The starting design was a 124-residue nanobody against a DUF503 domain-containing protein from Sporosarcina.

Target sequence: MIVYAECSFYIPAAASLKEKRAVLNRMRDRVKNSYNVSVAEIEHQDLWQRTTFALVAVASSKDAAEREVRRAIRLFESNPDWEMTTCTVDYL

Starting nanobody: EVQLVESGGGVVQPGGSLRLSCAASGFAVGLNRMYWYRQAAGIERELIASISKDGSTKYVDSVKGRFTISRDNSENTMYLQMNSLRAEDTGLYYCTAVVTLGRIGEYETFDVYWGQGTLVTVSS

Folding the sequences together gives this model.
Amino acid sequence: MIVYAECSFYIPAAASLKEKRAVLNRMRDRVKNSYNVSVAEIEHQDLWQRTTFALVAVASSKDAAEREVRRAIRLFESNPDWEMTTCTVDYL
Amino acid sequence: EVQLVESGGGVVQPGGSLRLSCAASGFAVGLNRMYWYRQAAGIERELIASISKDGSTKYVDSVKGRFTISRDNSENTMYLQMNSLRAEDTGLYYCTAVVTLGRIGEYETFDVYWGQGTLVTVSS
């Protein structure tokens, strides 16, 4: 069972790609260390203040996969360095 | 529709003061996160001040103690009071708002809006 999410963010204080990547790397690592999800930036790689992450989980049940993805989204939401602008969840 | 219009820029001597305004339409300034950015020639735009939905403010170190962000809900306008101006404060000043577009499922959706900018020149 597969659950997929796309989350987009605005990063108000980022003034370079290096600063953006520091925020992104920290949050990606926290999610990967905390939850059983794969995570990658899929859009806006060349923009300083925008990013879109994809998150995906596979598990033996839809509920287990969904729980991992939604917990990761909540961790992303807790980050004061960015603003979540959109978030969609799909079931595959 | 959302619009932001900056005003109050001009030419001032070092040590002087200016008050910038950001007149908003299409949303309430008191209910949304808003920012001031500045852009000097040849440099990328930088965040200098922010005001949260709850009214709390943050500033970058270079303006802390000299600049004050505020808002007036009756005029639907955000302000930047700039005191003790320096030559390095010269630049184009923009206001920005993060405004809700509504809720999709369990998640609120937002977009980011920018004004056109107002020019501040600090010349000795």
């Amino acid at each position: 069972m597969i659950v997929y999410a796309e989350c987009s963010f605005y990063i108000p204080a980022a003034a370079s790609l290096k600063e953006k990547r520091a925020v992104l790397n920290r949050m990606r690592d926290r999610v990967k260390n905390s939850y059983n999800v794969s995570v990658a930036e899929i859009e806006h790689q060349d923009l300083w203040q925008r990013t879109t992450f994809a998150l995906v989980a596979v598990a033996s049940s839809k509920d287990a996969a969904e729980r991992e993805v939604r917990r990761a989204i909540r961790l992303f939401e807790s980050n004061p360095d960015w603003e979540m602008t959109t978030c969609t969840v799909d079931y595959l | 529709e959302v619009q932001l219009v900056e005003s109050g820029g001009g030419v001032v001597q070092p040590g002087g003061s200016l008050r910038l305004s950001c007149a908003a339409s299409g949303f309430a300034v008191g209910l949304n996160r808003m920012y001031w950015y500045r852009q000097a020639a040849g440099i990328e735009r930088e965040l200098i001040a922010s005001i949260s939905k709850d009214g709390s403010t943050k500033y970058v170190d270079s303006v802390k103690g000299r600049f004050t962000i505020s808002r007036d809900n009756s005029e639907n306008t955000m302000y930047l009071q700039m005191n003790s101006l320096r030559a390095e404060d010269t630049g184009l000043y923009y206001c920005t708002a993060v405004v809700t577009l509504g809720r999709i499922g369990e998640y609120e959706t937002f977009d980011v809006y920018w004004g056109q900018g107002t020019l501040v020149t600090v010349s000795s």

All structures and outcomes here were computed, and none was measured experimentally. Numbering is sequential along each chain and follows no antibody scheme.

The nanobody's CDR3 lay along the target strand around Thr85 and reached the helix bearing Arg70 and Ile73. CDR1 met target Glu83 and Pro12. In the binder's framework, Tyr37 hydrogen-bonded to target Tyr10, Gln49 and the Pro12 backbone, Glu44 rested against target Trp48, and Leu47 covered target Pro12 and Ala13.

## Mutant 1: Tyr35Phe

This swap removed the hydroxyl from CDR1 Tyr35, which lay against target Pro12. The mutant scored far below the parent sequence and could not be placed reliably. Since the ring was retained, the hydroxyl probably mattered.

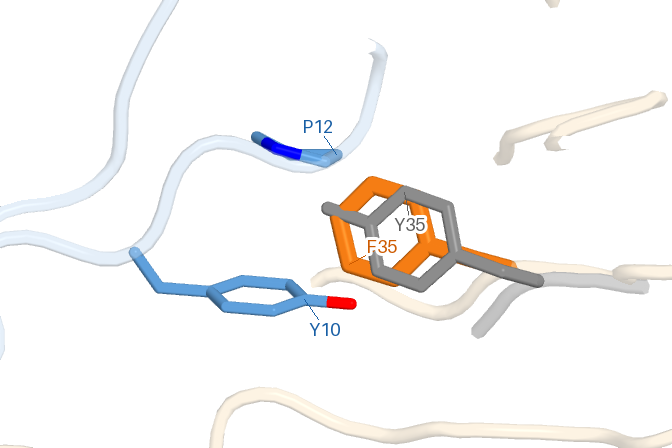
Tyr35Phe beside target Tyr10 and Pro12, with the old side chain gray, the new one orange and target residues blue. The close-ups each come from a single predicted structure, whose polar contacts are dashed; some don't hold up in repeat predictions, and the text doesn't count them.

## Mutant 2: Thr109Pro

CDR3 Thr109, in contact with target Thr86, became proline. Predicted affinity decreased sharply, and no dependable pose emerged. Proline restricts the backbone and lacks an amide hydrogen, which may have disturbed the adjacent pairing with the target strand.

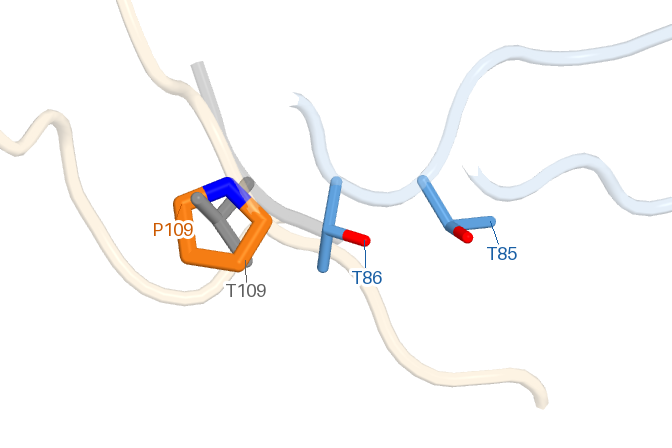
Thr109Pro laid onto the parent's pose, with target Thr85 and Thr86.

## Mutant 3: Tyr107Met

Methionine replaced CDR3 Tyr107, which hydrogen-bonded to target Arg70 and nestled against Ile73 and Cys87. The mutant came out far behind in the prediction, with its placement uncertain. A flexible hydrophobic chain apparently could not stand in for a flat ring with a polar tip.

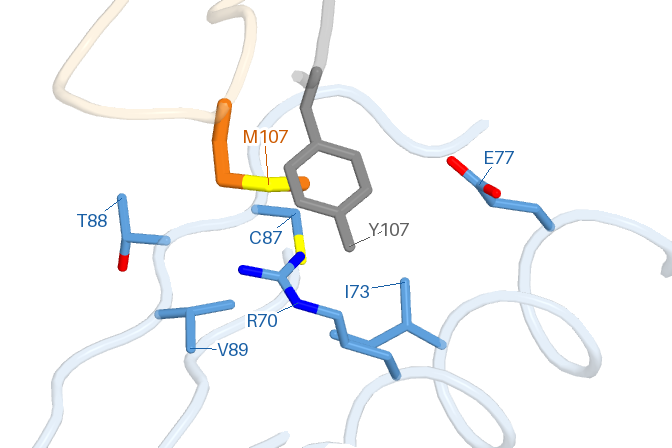
Tyr107Met among target Arg70, Ile73, Glu77 and Cys87.

## Mutant 4: Asp111Glu

CDR3 Asp111, salt-bridged to target Arg50, was lengthened to glutamate. The swap was predicted to be strongly deleterious and left no trustworthy pose. The charge was unchanged, so the acid's reach probably mattered.

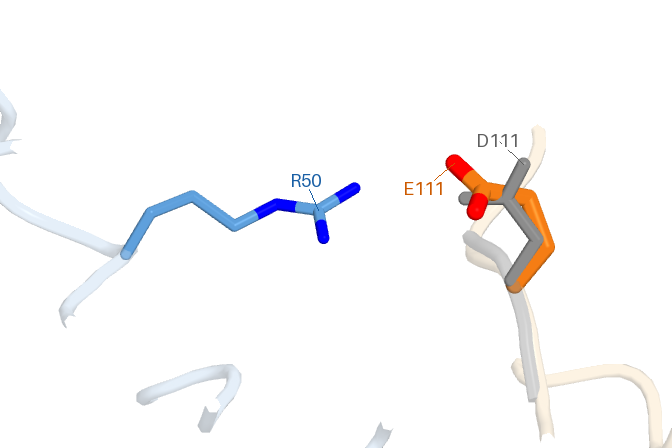
Asp111Glu laid onto the parent's pose, with target Arg50.

## Mutant 5: Phe110His

CDR3 Phe110 leaned on target Thr85 and shared a backbone hydrogen bond with it. With histidine there, the modelled interface improved, and this mutant became the parent sequence. Both contacts persisted, so they did not explain the gain. A smaller, more polar ring may have better suited the threonine's surroundings.

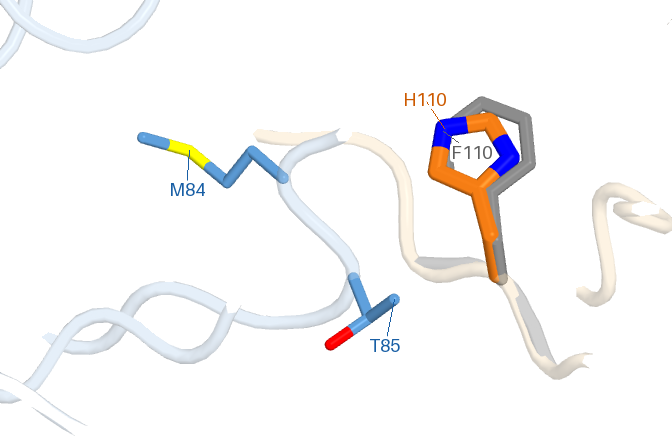
Phe110His beside target Met84 and Thr85.

## Mutant 6: Val98Phe and Arg103Gly

Two CDR3 residues changed together: Val98, which touched target Tyr10, and Arg103, which had no steady partner on the target. The pair scored far below the parent sequence and was dropped.

Phe98 lay against target Glu83, Met84 and Thr85, and binder Tyr35 gained contact with target Tyr10. However, binder Tyr107 lost its hold on target Arg70, Ile73 and Cys87. Either the added bulk or glycine's flexibility could have shifted the loop.

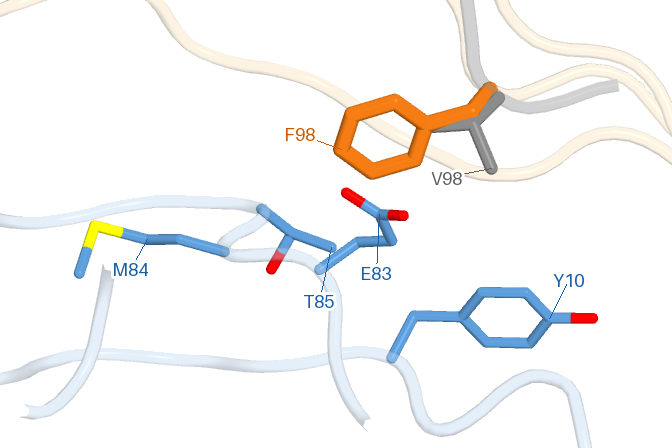
Val98Phe with target Tyr10, Glu83, Met84 and Thr85.

## Mutant 7: His110Tyr

Binder His110, paired with target Thr85, became tyrosine. The modelled interface deteriorated severely, and the pose was unreliable. Histidine had now outscored two larger rings, suggesting limited room here.

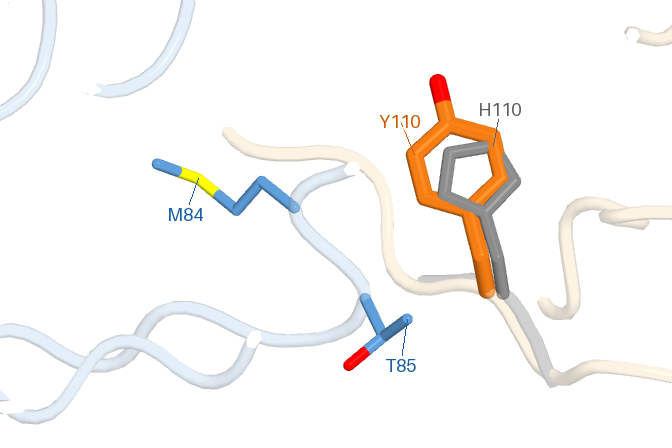
His110Tyr beside target Met84 and Thr85.

## Mutant 8: Val98Phe

Binder Val98, against target Tyr10, became phenylalanine, this time alone. Predicted affinity increased, and the swap joined His110 in the parent sequence.

The ring spanned target Tyr10, Glu83 and Thr85, probably filling space that valine could not reach. Binder His110 traded its packing against target Thr85 for a hydrogen bond to the Met84 backbone, while binder Tyr35 lost a hydrogen bond to target Glu83. The result implicated Arg103Gly, alone or in combination, in the setback of mutant 6.

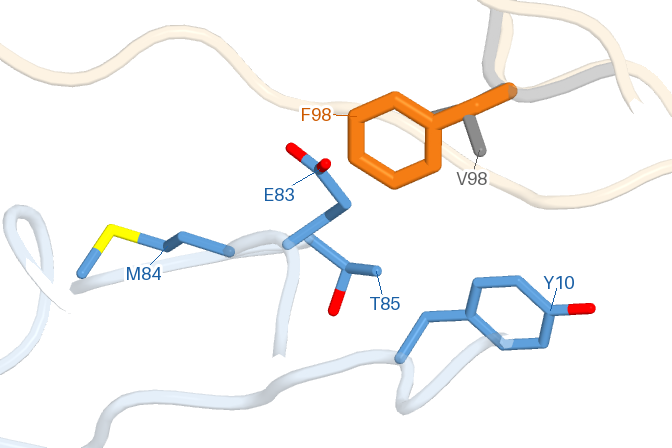
Val98Phe among target Tyr10, Glu83, Met84 and Thr85.

## Mutant 9: Tyr107Asn

Asparagine replaced binder Tyr107, which contacted target Arg70, Ile73 and Cys87. This mutant fell far behind in the prediction and had no convincing pose. With neither a polar nor a hydrophobic substitute tolerated, the site seemed to need tyrosine's combination of reach, packing and hydrogen bonding.

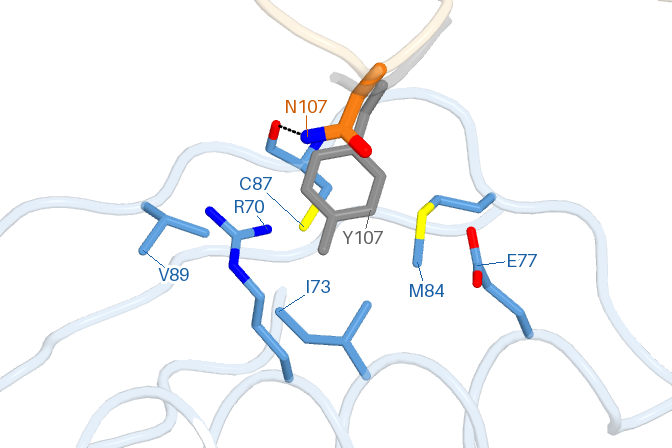
Tyr107Asn among target Arg70, Ile73, Met84 and Cys87.

## Mutant 10: Thr96Trp

Thr96, at the base of CDR3, only grazed target Tyr10. Tryptophan there was predicted to be highly deleterious, and the complex could not be modelled with confidence. The bulky indole may have crowded the interface or neighbouring binder residues.

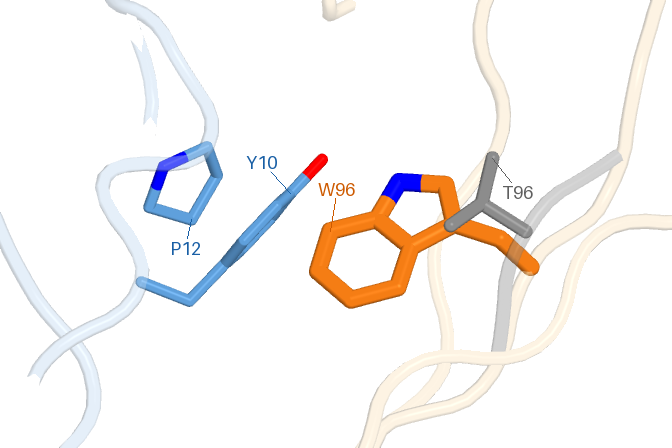
Thr96Trp near target Tyr10 and Pro12.

## Mutant 11: Arg33Ile and Thr96Val

CDR1 Arg33, which lay against target Glu83 and formed a salt bridge with it, became isoleucine. Binder Thr96, at the edge of target Tyr10, became valine. The mutant scored above the parent sequence, and both swaps were carried forward.

Ile33 still touched target Glu83 without the salt bridge, and Val96 made as little contact as threonine had. The contacts did not explain the gain, and neither swap could be credited separately.

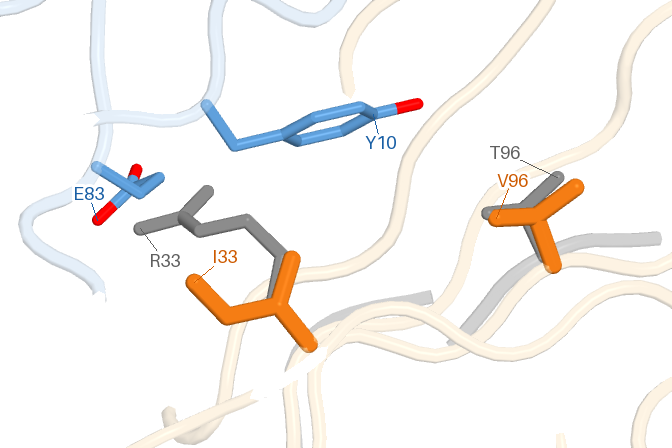
Arg33Ile and Thr96Val with target Tyr10 and Glu83.

## Mutant 12: Asp111Leu

Leucine replaced binder Asp111, the partner of target Arg50. Predicted affinity decreased, so aspartate stayed. Leu111 made no lasting target contact, and the lost salt bridge was the likely cost. Glutamate's larger penalty, on an earlier parent, suggested that a misplaced acid could be more disruptive than none.

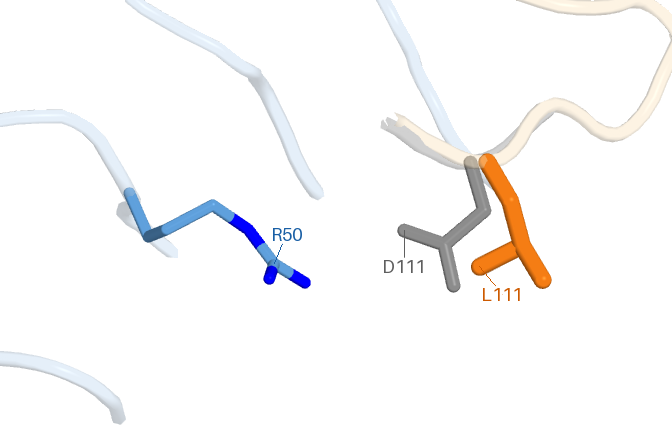
Asp111Leu near target Arg50.

## Mutant 13: Tyr35Gly

Binder Tyr35, by now resting on target Tyr10 and Pro12, was cut back to glycine. The modelled interface deteriorated greatly, with no reliable placement. Losing both ring and hydroxyl probably left a gap and may have loosened the backbone.

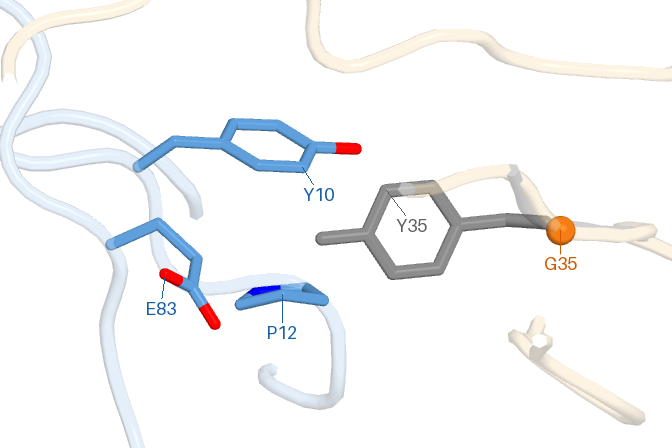
Tyr35Gly laid onto the parent's pose, with target Tyr10, Pro12 and Glu83.

## Mutant 14: Glu106Gln

CDR3 Glu106, salt-bridged to target Arg70, became glutamine. The swap was predicted to be neutral and was not kept. Gln106 hydrogen-bonded to the same arginine, so an uncharged polar partner appeared sufficient.

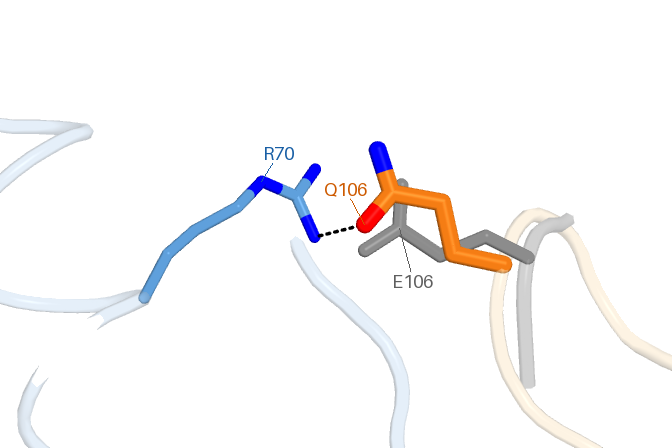
Glu106Gln beside target Arg70.

## Mutant 15: Ile33His and Phe98Met

Binder Ile33, on target Glu83, became histidine, while binder Phe98, across target Tyr10, Glu83 and Thr85, became methionine. The pair came out behind in the prediction. Both new residues touched target Glu83, and Met98 kept target Thr85 but lost Tyr10. That missing aromatic contact was a plausible cause, although His33 may have contributed.

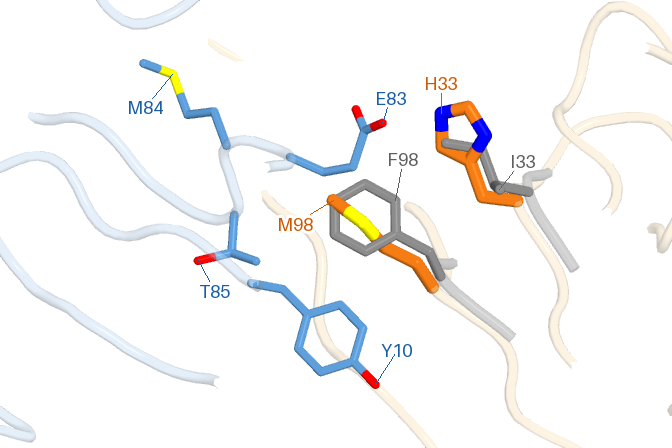
Phe98Met and Ile33His with target Tyr10, Glu83, Met84 and Thr85.

## Mutant 16: Phe98Gln and Glu106Pro

Glutamine replaced binder Phe98, which spanned target Tyr10, Glu83 and Thr85, and proline replaced binder Glu106, the partner of target Arg70. The mutant scored far below the parent sequence and gave no credible pose. Lost ring packing, a lost polar contact or a constrained loop could each have been responsible.

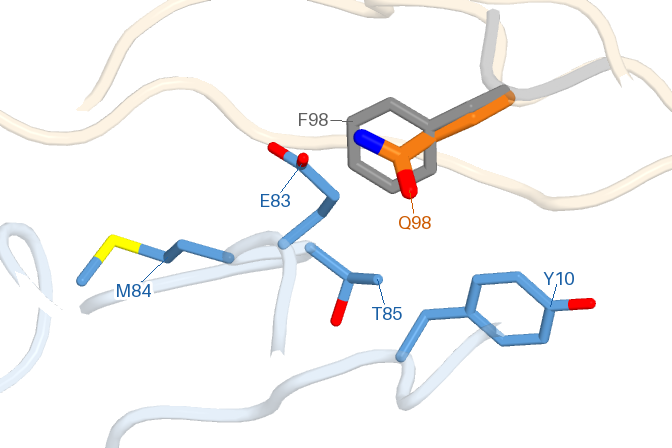
Phe98Gln laid onto the parent's pose, with target Tyr10, Glu83, Met84 and Thr85.

## The final design

Mutant 11 was the best overall. It carried Arg33Ile, Thr96Val, Val98Phe and Phe110His, and came out far ahead of the start in the prediction. In its confidently modelled interface, binder His110 again packed against target Thr85, and binder Ile104 touched target Thr88.

Final sequence: EVQLVESGGGVVQPGGSLRLSCAASGFAVGLNIMYWYRQAAGIERELIASISKDGSTKYVDSVKGRFTISRDNSENTMYLQMNSLRAEDTGLYYCVAFVTLGRIGEYETHDVYWGQGTLVTVSS

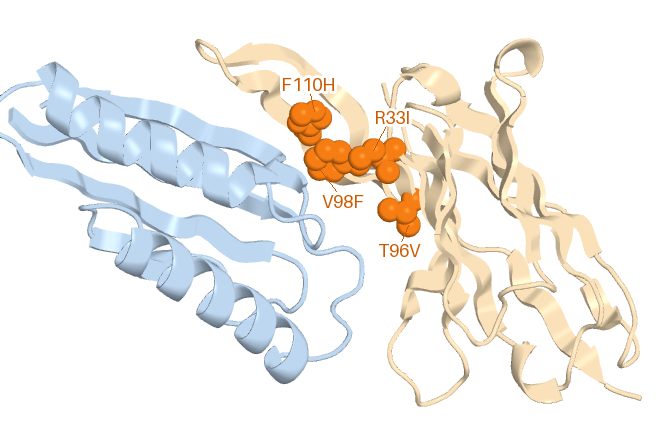
The final complex, with the target pale blue, the binder pale orange and side chains that differ from the start as orange spheres.

## What this target wants from a binder

The predictions favored aromatic side chains at three binder positions: Tyr35 against target Tyr10 and Pro12, Phe98 between target Tyr10 and Thr85, and Tyr107 against target Arg70, Ile73 and Cys87. They also favored a compact histidine at 110, backbone-paired with target Thr85, and a short acid at 111 facing target Arg50. Either glutamate or glutamine served at binder position 106, while Ile33 and Val96 were supported only as a pair. The framework contacts from Tyr37, Glu44 and Leu47 persisted but were never varied.

The predictions disfavored replacing binder Tyr35 or Tyr107, lengthening or removing the acid at 111, and placing tryptophan at 96, proline at 109 or a larger ring at 110. Glycine at 103 also looked risky, even though that position made no steady contact with the target.